# Mutating a nanobody against a DUF2835 protein

The target was a DUF2835 domain-containing protein from Gammaproteobacteria.

Target sequence: MNNTTTNSTYYFFSINVPYSQCEALYSPSAPNVVLVADNGVKVQVPTSRLRQFITSQGVKGRFRMTVNAQLKIVAFERVR

Starting nanobody: EVQLVESGGGLVQAGGSLRLSCVASGINSGLKASAWYRQPPGNERDWVATIINSKTYYADSVKGRFTVSRDNAKNTLYLQMNSLEPEDTATYYCWDQDRLIWGQGTLVTVSS

Predicted structure:
């Protein structure tokens, strides 16, 4: 790592949305969704980041989003 | 232990068809939310198709050409690929969304 301090920012989301509300995430007309992070901050998240976590029960779990110093999303991961 | 094994890849001429299979082993409750992704050479993994609760969803680039299906008695996910084009060349991966498990991939090469 060539940076003396990391500039990555983490946002955590606790999501529990039933499948019936997740179907819109497959629509090309809705490329982003607004999620509220655990710290209360509203974050616009690309729907492509959520699709791989949609189950028959919807989206359920705790997720970490990693944003670099250029404000780009570099990871979106289920953390349990 | 759950494992996903893809098969059915190979070399095919443009305009041709292939059927990919993904067999899940070590599961008791079948494949409920499953998907196909693909990784073209030198590129990121792209979403192809998803099947959840008997509903199917497709990337725009494959709509009308690809069909995802599932046989729960065999714990197998399928991808029927028709009208193949050279840009469909990729390693195709099976994804179990309920268990968050990737398969090892099967290579599809579409020649002009």
């Amino acid at each position: 790592m060539n940076n003396t301090t990391t500039n990555s920012t983490y946002y955590f989301f606790s999501i529990n949305v039933p499948y019936s509300q997740c179907e819109a995430l497959y629509s090309p007309s809705a490329p982003n969704v607004v999620l509220v992070a655990d710290n209360g901050v509203k974050v616009q998240v690309p729907t492509s980041r959520l699709r791989q976590f949609i189950t028959s029960q919807g989206v359920k779990g705790r997720f970490r989003m990693t944003v670099n110093a250029q404000l780009k999303i570099v990871a979106f991961e289920r953390v349990r | 232990e759950v494992q996903l094994v893809e098969s059915g890849g190979g070399l095919v001429q443009a305009g041709g068809s292939l059927r990919l299979s993904c067999v899940a082993s070590g599961i008791n409750s079948g494949l409920k939310a499953s998907a196909w992704y693909r990784q073209p050479p030198g590129n990121e993994r792209d979403w192809v198709a998803t099947i959840i609760n008997s509903k199917t969803y497709y990337a725009d680039s494959v709509k009308g050409r690809f069909t995802v299906s599932r046989d729960n008695a065999k714990n197998t996910l399928y991808l029927q690929m028709n009208s193949l084009e050279p840009e469909d060349t990729a390693t195709y991966y099976c994804w179990d969304q309920d268990r968050l498990i990737w398969g090892q991939g099967t290579l599809v090469t579409v020649s002009s």

All structures and binding outcomes described here were computed predictions, and none came from an experiment.

## 1. Ile52Trp/Gln97Tyr

Ile52Trp/Gln97Tyr was predicted to impair binding severely. In the starting nanobody, Ile52 in CDR2 lay against the target's Tyr19, Ile54 and Ser56, while Gln97 in CDR3 hydrogen-bonded to the target backbone at Arg51 and Ile54. The mutant could not be placed reliably. The large rings may have crowded the site, but neither could be blamed individually.

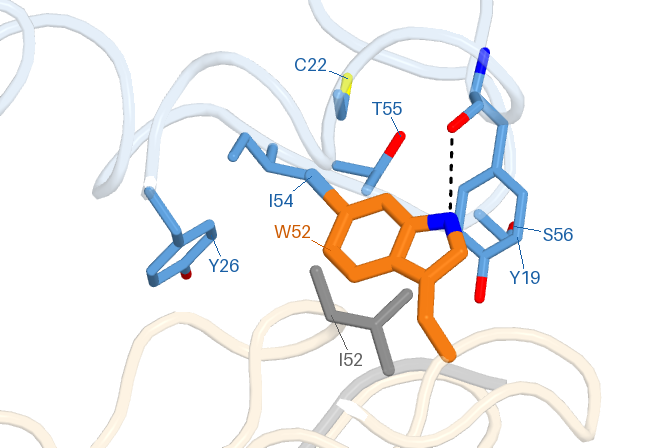
Ile52Trp near target Tyr19, Tyr26 and Ile54 to Ser56, with the old side chain gray, the new one orange and target residues blue. Only one of the repeated predictions is pictured each time, with dashes for its possible hydrogen bonds; the text counts only contacts that most of the models share.

## 2. Ala33Phe

Ala33Phe underperformed the starting sequence in silico. The methyl group of Ala33, in CDR1, had touched target Thr55. No dependable binding geometry emerged with phenylalanine, so contacts could not show why the ring fared poorly in this background.

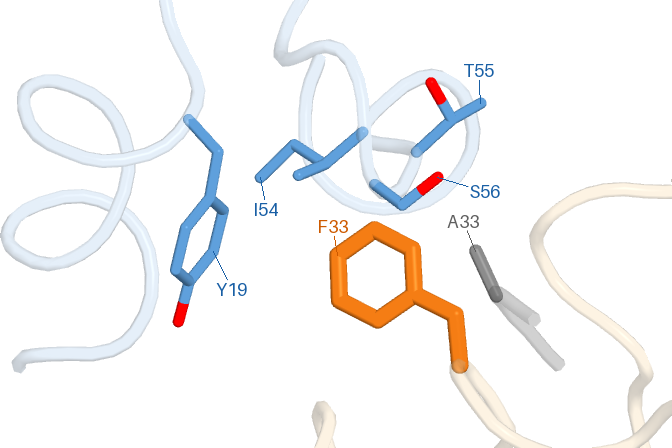
Ala33Phe beside target Tyr19, Ile54, Thr55 and Ser56.

## 3. Thr50Leu/Asn53Trp

The Thr50Leu/Asn53Trp mutant was expected to be a weaker binder. In CDR2, Thr50 had rested against target Tyr26, and Asn53 had only grazed target Ser56. Both mutations replaced small polar groups with hydrophobic bulk, but the mutant's position was too uncertain to reveal the cause.

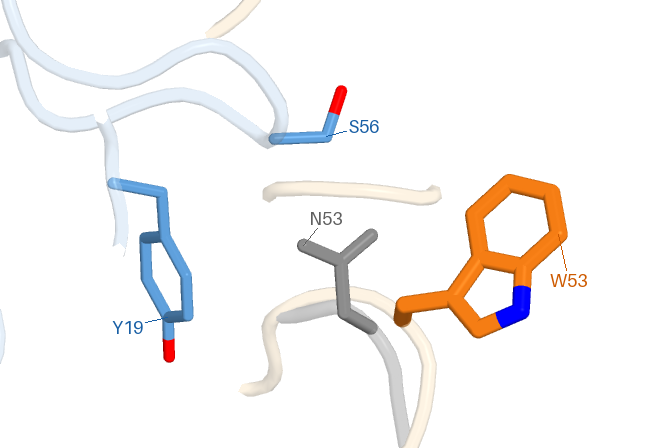
Asn53Trp, overlaid on the parent's pose, near target Tyr19 and Ser56.

## 4. Thr50Asn/Gln97Leu

With Thr50Asn/Gln97Leu, the modelled interface deteriorated sharply, and no convincing arrangement remained. Asparagine put a more polar group where binder Thr50 had met target Tyr26. Leucine lacked the amide with which binder Gln97 could bond to the target backbone, a plausible cost, although the mutations were not separated.

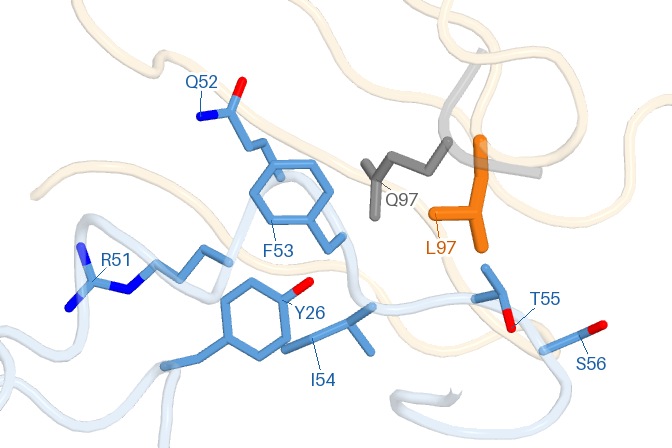
Gln97Leu, overlaid on the parent's pose, with target Tyr26 and Arg51 to Ser56.

## 5. Tyr57Phe/Leu100Met

Tyr57Phe/Leu100Met was predicted to improve binding and became the parent sequence. Removing the hydroxyl at CDR2 position 57 ended hydrogen bonds to target Tyr19 and Glu23, but the ring still lay against Glu23 and Tyr26, suggesting that those bonds were dispensable. In CDR3, flexible Met100 kept leucine's contact with target Phe53.

Elsewhere, binder Ala33 reached target Ser56, binder Ile52 met target Thr55, and binder Asp98 gained a hydrogen bond to the Ser56 backbone. Either mutation could have produced the benefit.

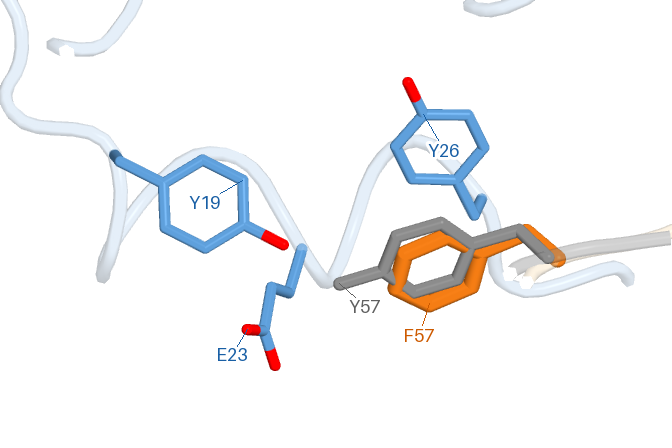
Tyr57Phe with target Tyr19, Glu23 and Tyr26.

## 6. Lys55His/Phe57Ile

Relative to the new parent sequence, Lys55His/Phe57Ile was predicted to destabilize the complex. In CDR2, His55 hydrogen-bonded to target Tyr19 but lacked lysine's salt bridge to Glu23. Binder Ile57 touched target Tyr26 without reaching Glu23, and binder Ile52 lost target Thr55 and Ser56. This helical patch probably preferred a positive charge, a broad ring, or both.

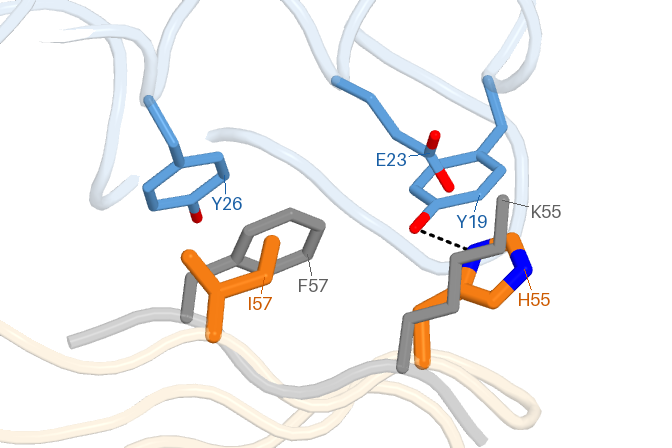
Lys55His/Phe57Ile with target Tyr19, Glu23 and Tyr26.

## 7. Asn53His

Asn53His outperformed the parent sequence in silico and was carried forward. In that parent, binder Asn53 already touched target Ser56 and hydrogen-bonded to its backbone. Histidine preserved both interactions and also reached target Tyr19, although binder Ile52 lost target Thr55. The gain likely came from adding a flat ring while keeping a hydrogen-bonding group.

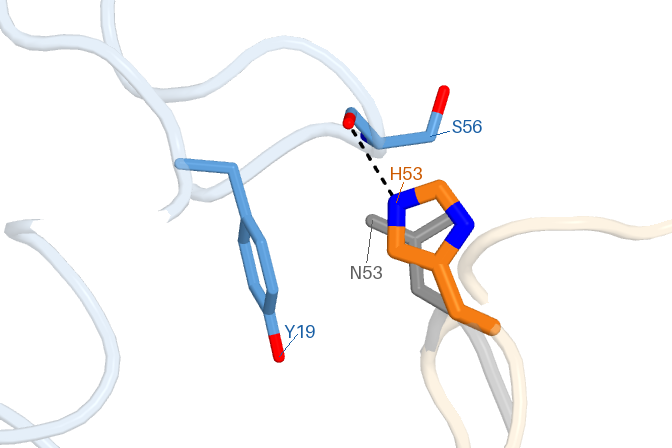
Asn53His beside target Tyr19 and Ser56.

## 8. Ala33Phe/Asp98Glu

Ala33Phe/Asp98Glu was expected to be a much weaker binder. Binder Phe33 added target Tyr19 to alanine's contacts, while Glu98 in CDR3 kept aspartate's hydrogen bonds to target Ser56 and also touched Thr55. Framework Glu44 gained a salt bridge to target Arg49, but binder His53 lost its hold on target Tyr19 and Ser56. These mixed changes did not readily explain so large a setback.

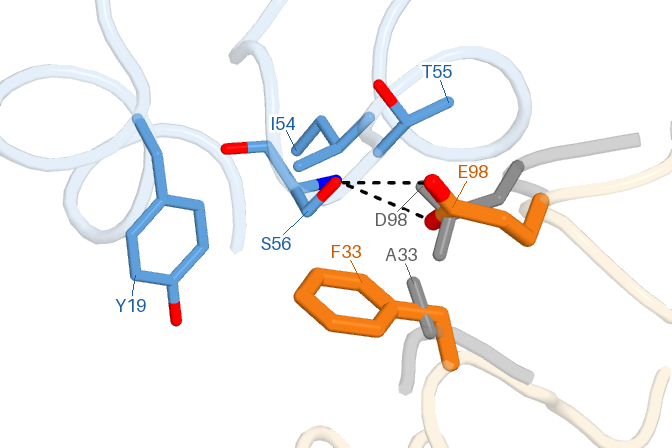
Ala33Phe/Asp98Glu with target Tyr19, Ile54, Thr55 and Ser56.

## 9. Ala33Ile/His53Asn/Trp95Asp

The modelled interface deteriorated greatly with Ala33Ile/His53Asn/Trp95Asp, leaving no trustworthy placement. The mutant put a branched side chain where binder Ala33 had met target Thr55 and Ser56, and it reversed the favorable histidine mutation. It also removed Trp95 in CDR3, which had lain against target Gln52 and hydrogen-bonded to its backbone. A small carboxylate probably could not replace that indole, though any of the mutations might have contributed.

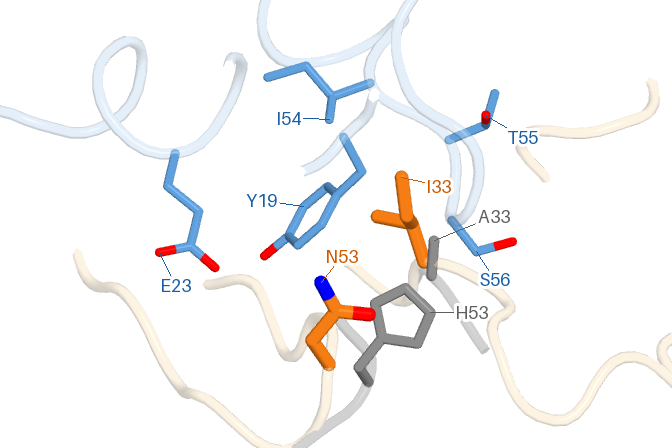
His53Asn and Ala33Ile, overlaid on the parent's pose, near target Tyr19, Glu23 and Ile54 to Ser56.

## 10. Ala33Phe/Ile52Leu/Gln97Asn

Ala33Phe/Ile52Leu/Gln97Asn was predicted to stabilize the complex and became the parent sequence. Binder Phe33 spanned target Tyr19, Ile54, Thr55 and Ser56, where alanine had reached only Thr55 and Ser56. Binder Leu52 retained target Tyr19, and the shorter amide of Asn97 still bonded to the target's Ile54 backbone. In the framework, Glu44 paired with target Arg49 and Trp102 met target Gln52, while His53 in CDR2 again lost its contacts.

Phe33 had appeared in unfavorable mutants 2 and 8. The changes at binder positions 52 and 97 may have helped accommodate it here, but no mutant isolated their roles.

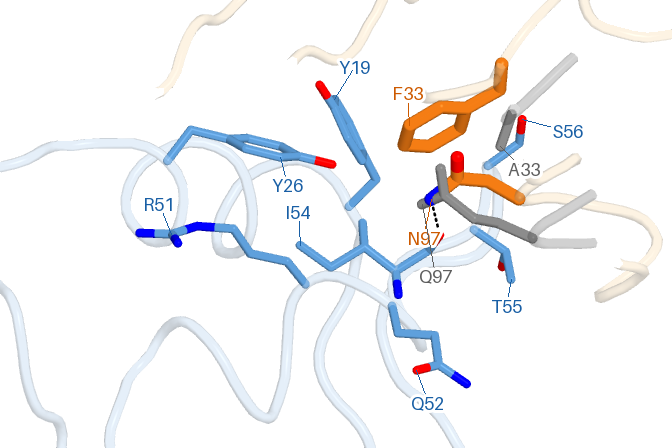
Ala33Phe and Gln97Asn with target Tyr19, Tyr26, Arg51, Gln52 and Ile54 to Ser56.

## 11. Gly30Asn/Lys32Asp/Asp98Glu

Gly30Asn/Lys32Asp/Asp98Glu underperformed the updated parent in silico. CDR1 positions 30 and 32 had no lasting target contact before or after. Binder Glu98 kept the bonds to target Ser56 and added Thr55, while binder Leu52 and Asn97 also gained contacts.

However, binder Phe33 lost target Ile54, framework Tyr37 lost its hydrogen bond to the target's Gln52 backbone, and the salt bridge from binder Glu44 broke. These losses may have outweighed the gains.

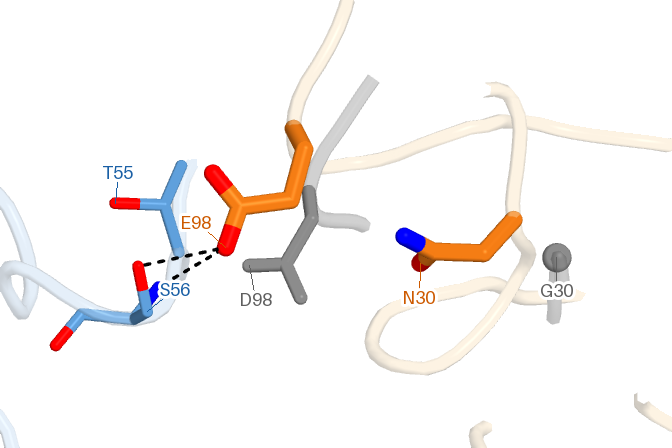
Asp98Glu and Gly30Asn with target Thr55 and Ser56.

## 12. Lys32Asp/Ser54Glu/Asp98Glu

Lys32Asp/Ser54Glu/Asp98Glu was predicted to impair binding. The new acidic groups at binder positions 32 and 54 found no consistent target partner, like the residues they replaced. This time binder Glu98 touched target Thr55 without bonding to Ser56, and the losses at binder Phe33, Tyr37 and Glu44 recurred.

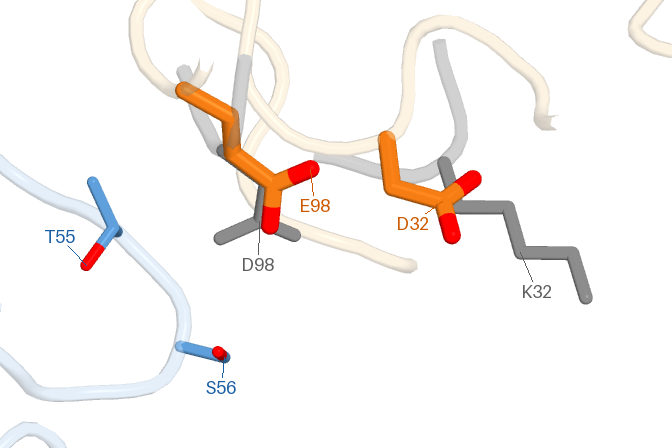
Asp98Glu and Lys32Asp with target Thr55 and Ser56.

## 13. Asp98Glu

With Asp98Glu alone, the modelled interface deteriorated. Glutamate traded the hydrogen bonds to target Ser56 for contact with Thr55. Binder Leu52 gained target Ile54 and binder Asn97 bonded to the target's Arg51 backbone, but the binder's Phe33, Tyr37 and Glu44 suffered the same losses as before. Since the charge was unchanged, the extra methylene probably fitted this loop less well. Broken Ser56 bonds could not be the whole explanation, because mutants 8 and 11 had kept them.

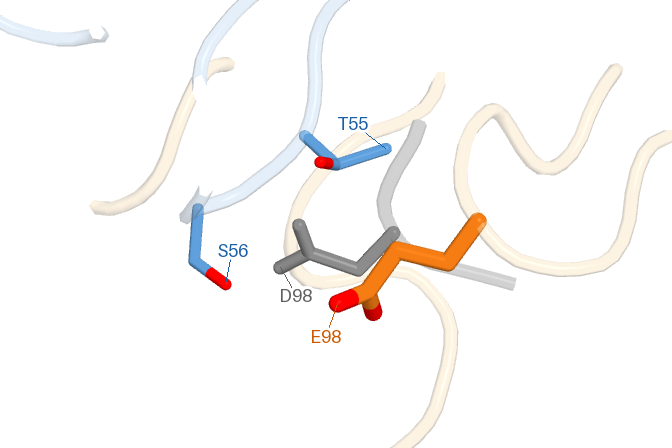
Asp98Glu beside target Thr55 and Ser56.

## 14. Gly30Asn/Asp98Glu

Gly30Asn/Asp98Glu was expected to bind more weakly than the parent sequence. Binder Asn30, like glycine, made no persistent target contact, and the interface changed just as with Asp98Glu alone. The glutamate was therefore the likelier cause.

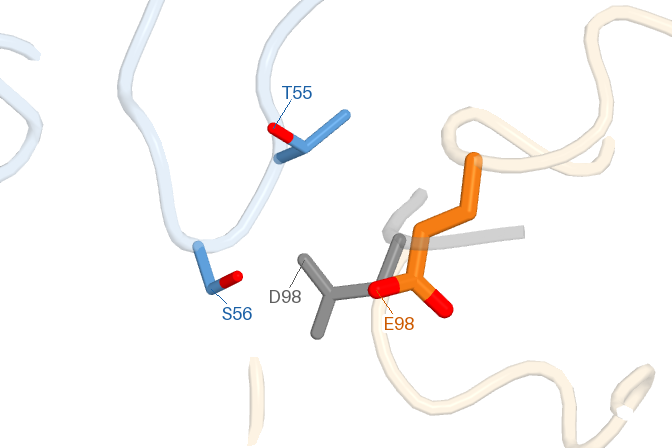
Asp98Glu with target Thr55 and Ser56.

## 15. Asn28Gly/Met100Pro

Asn28Gly/Met100Pro was predicted to destabilize the complex. Neither residue at CDR1 position 28 engaged the target consistently. Binder Met100 had reached target Phe53 and Arg78, whereas proline held neither, and binder Trp102 lost target Gln52. Proline's short, rigid ring probably lacked the reach and may have altered CDR3, though an effect of the glycine could not be excluded.

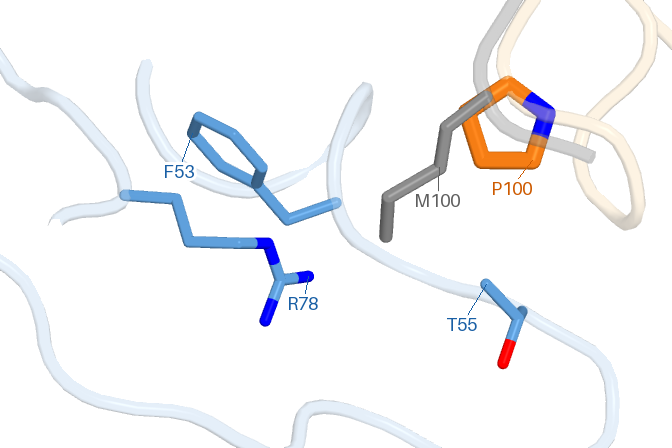
Met100Pro with target Phe53, Thr55 and Arg78.

## 16. Ser34Met/Asp98Glu/Met100Pro

Ser34Met/Asp98Glu/Met100Pro underperformed in silico. CDR1 position 34 had no regular target partner as serine or methionine. Binder Glu98 retained its bonds to target Ser56, and binder Asn97 gained bonds to the target backbone at Arg51 and Gln52. These apparently did not compensate for binder Pro100 again losing target Phe53 and Arg78.

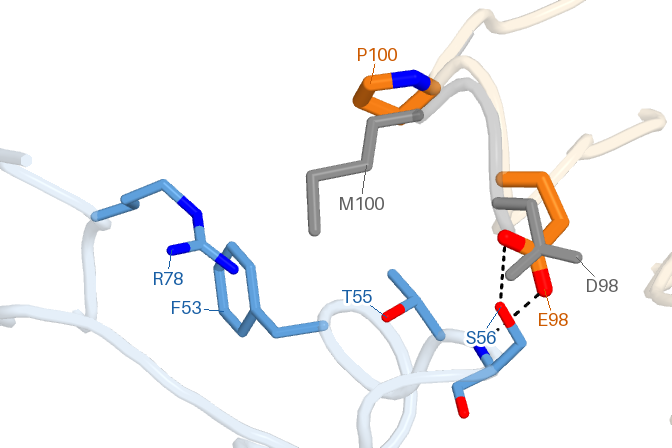
Asp98Glu and Met100Pro with target Phe53, Thr55, Ser56 and Arg78.

## What the predictions favored

The best design was mutant 10, which carried Ala33Phe/Ile52Leu/Asn53His/Tyr57Phe/Gln97Asn/Leu100Met. It was expected to be a far stronger binder than the starting nanobody, although its interface was modelled with only moderate confidence.

Final nanobody: EVQLVESGGGLVQAGGSLRLSCVASGINSGLKFSAWYRQPPGNERDWVATILHSKTFYADSVKGRFTVSRDNAKNTLYLQMNSLEPEDTATYYCWDNDRMIWGQGTLVTVSS

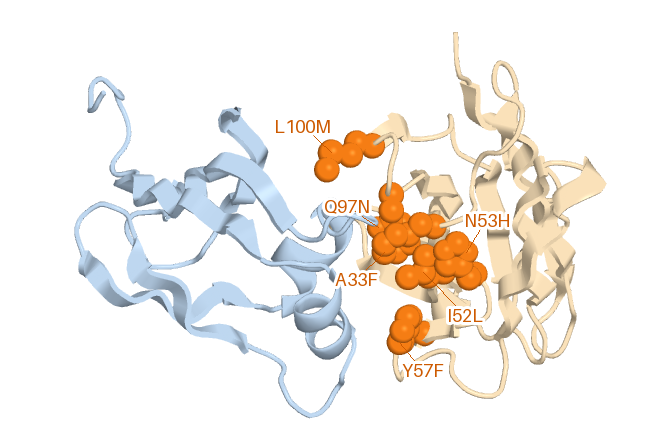
The final complex, with the target pale blue, the binder pale orange and side chains differing from the start as orange spheres.

Along the target's helical Tyr19, Glu23 and Tyr26, the predictions favored largely nonpolar packing from binder Trp47, Thr50, Leu52 and Phe57, beside a positive charge at Lys55. An aromatic ring at binder position 33 bridged this patch and the target's Ile54 to Ser56 loop, but was favored only alongside Leu52 and Asn97. Binder His53 helped while position 33 was alanine, and its later value was untested.

That target loop suited short polar side chains, namely an amide at binder position 97 and aspartate at 98. Nearby, binder Trp95, Tyr37 and Trp102 gathered around target Gln52, the long nonpolar Met100 reached target Phe53 and Arg78, and acidic Glu44 in the framework paired with target Arg49.

The predictions argued against glutamate at binder position 98 and probably proline at 100. Combined mutations also cautioned against tryptophan at 52, removing the amide at 97, or replacing Thr50, Lys55, Trp95 or the ring at 57. No mutant involving the non-contacting binder positions 28, 30, 32, 34 or 54 was favored.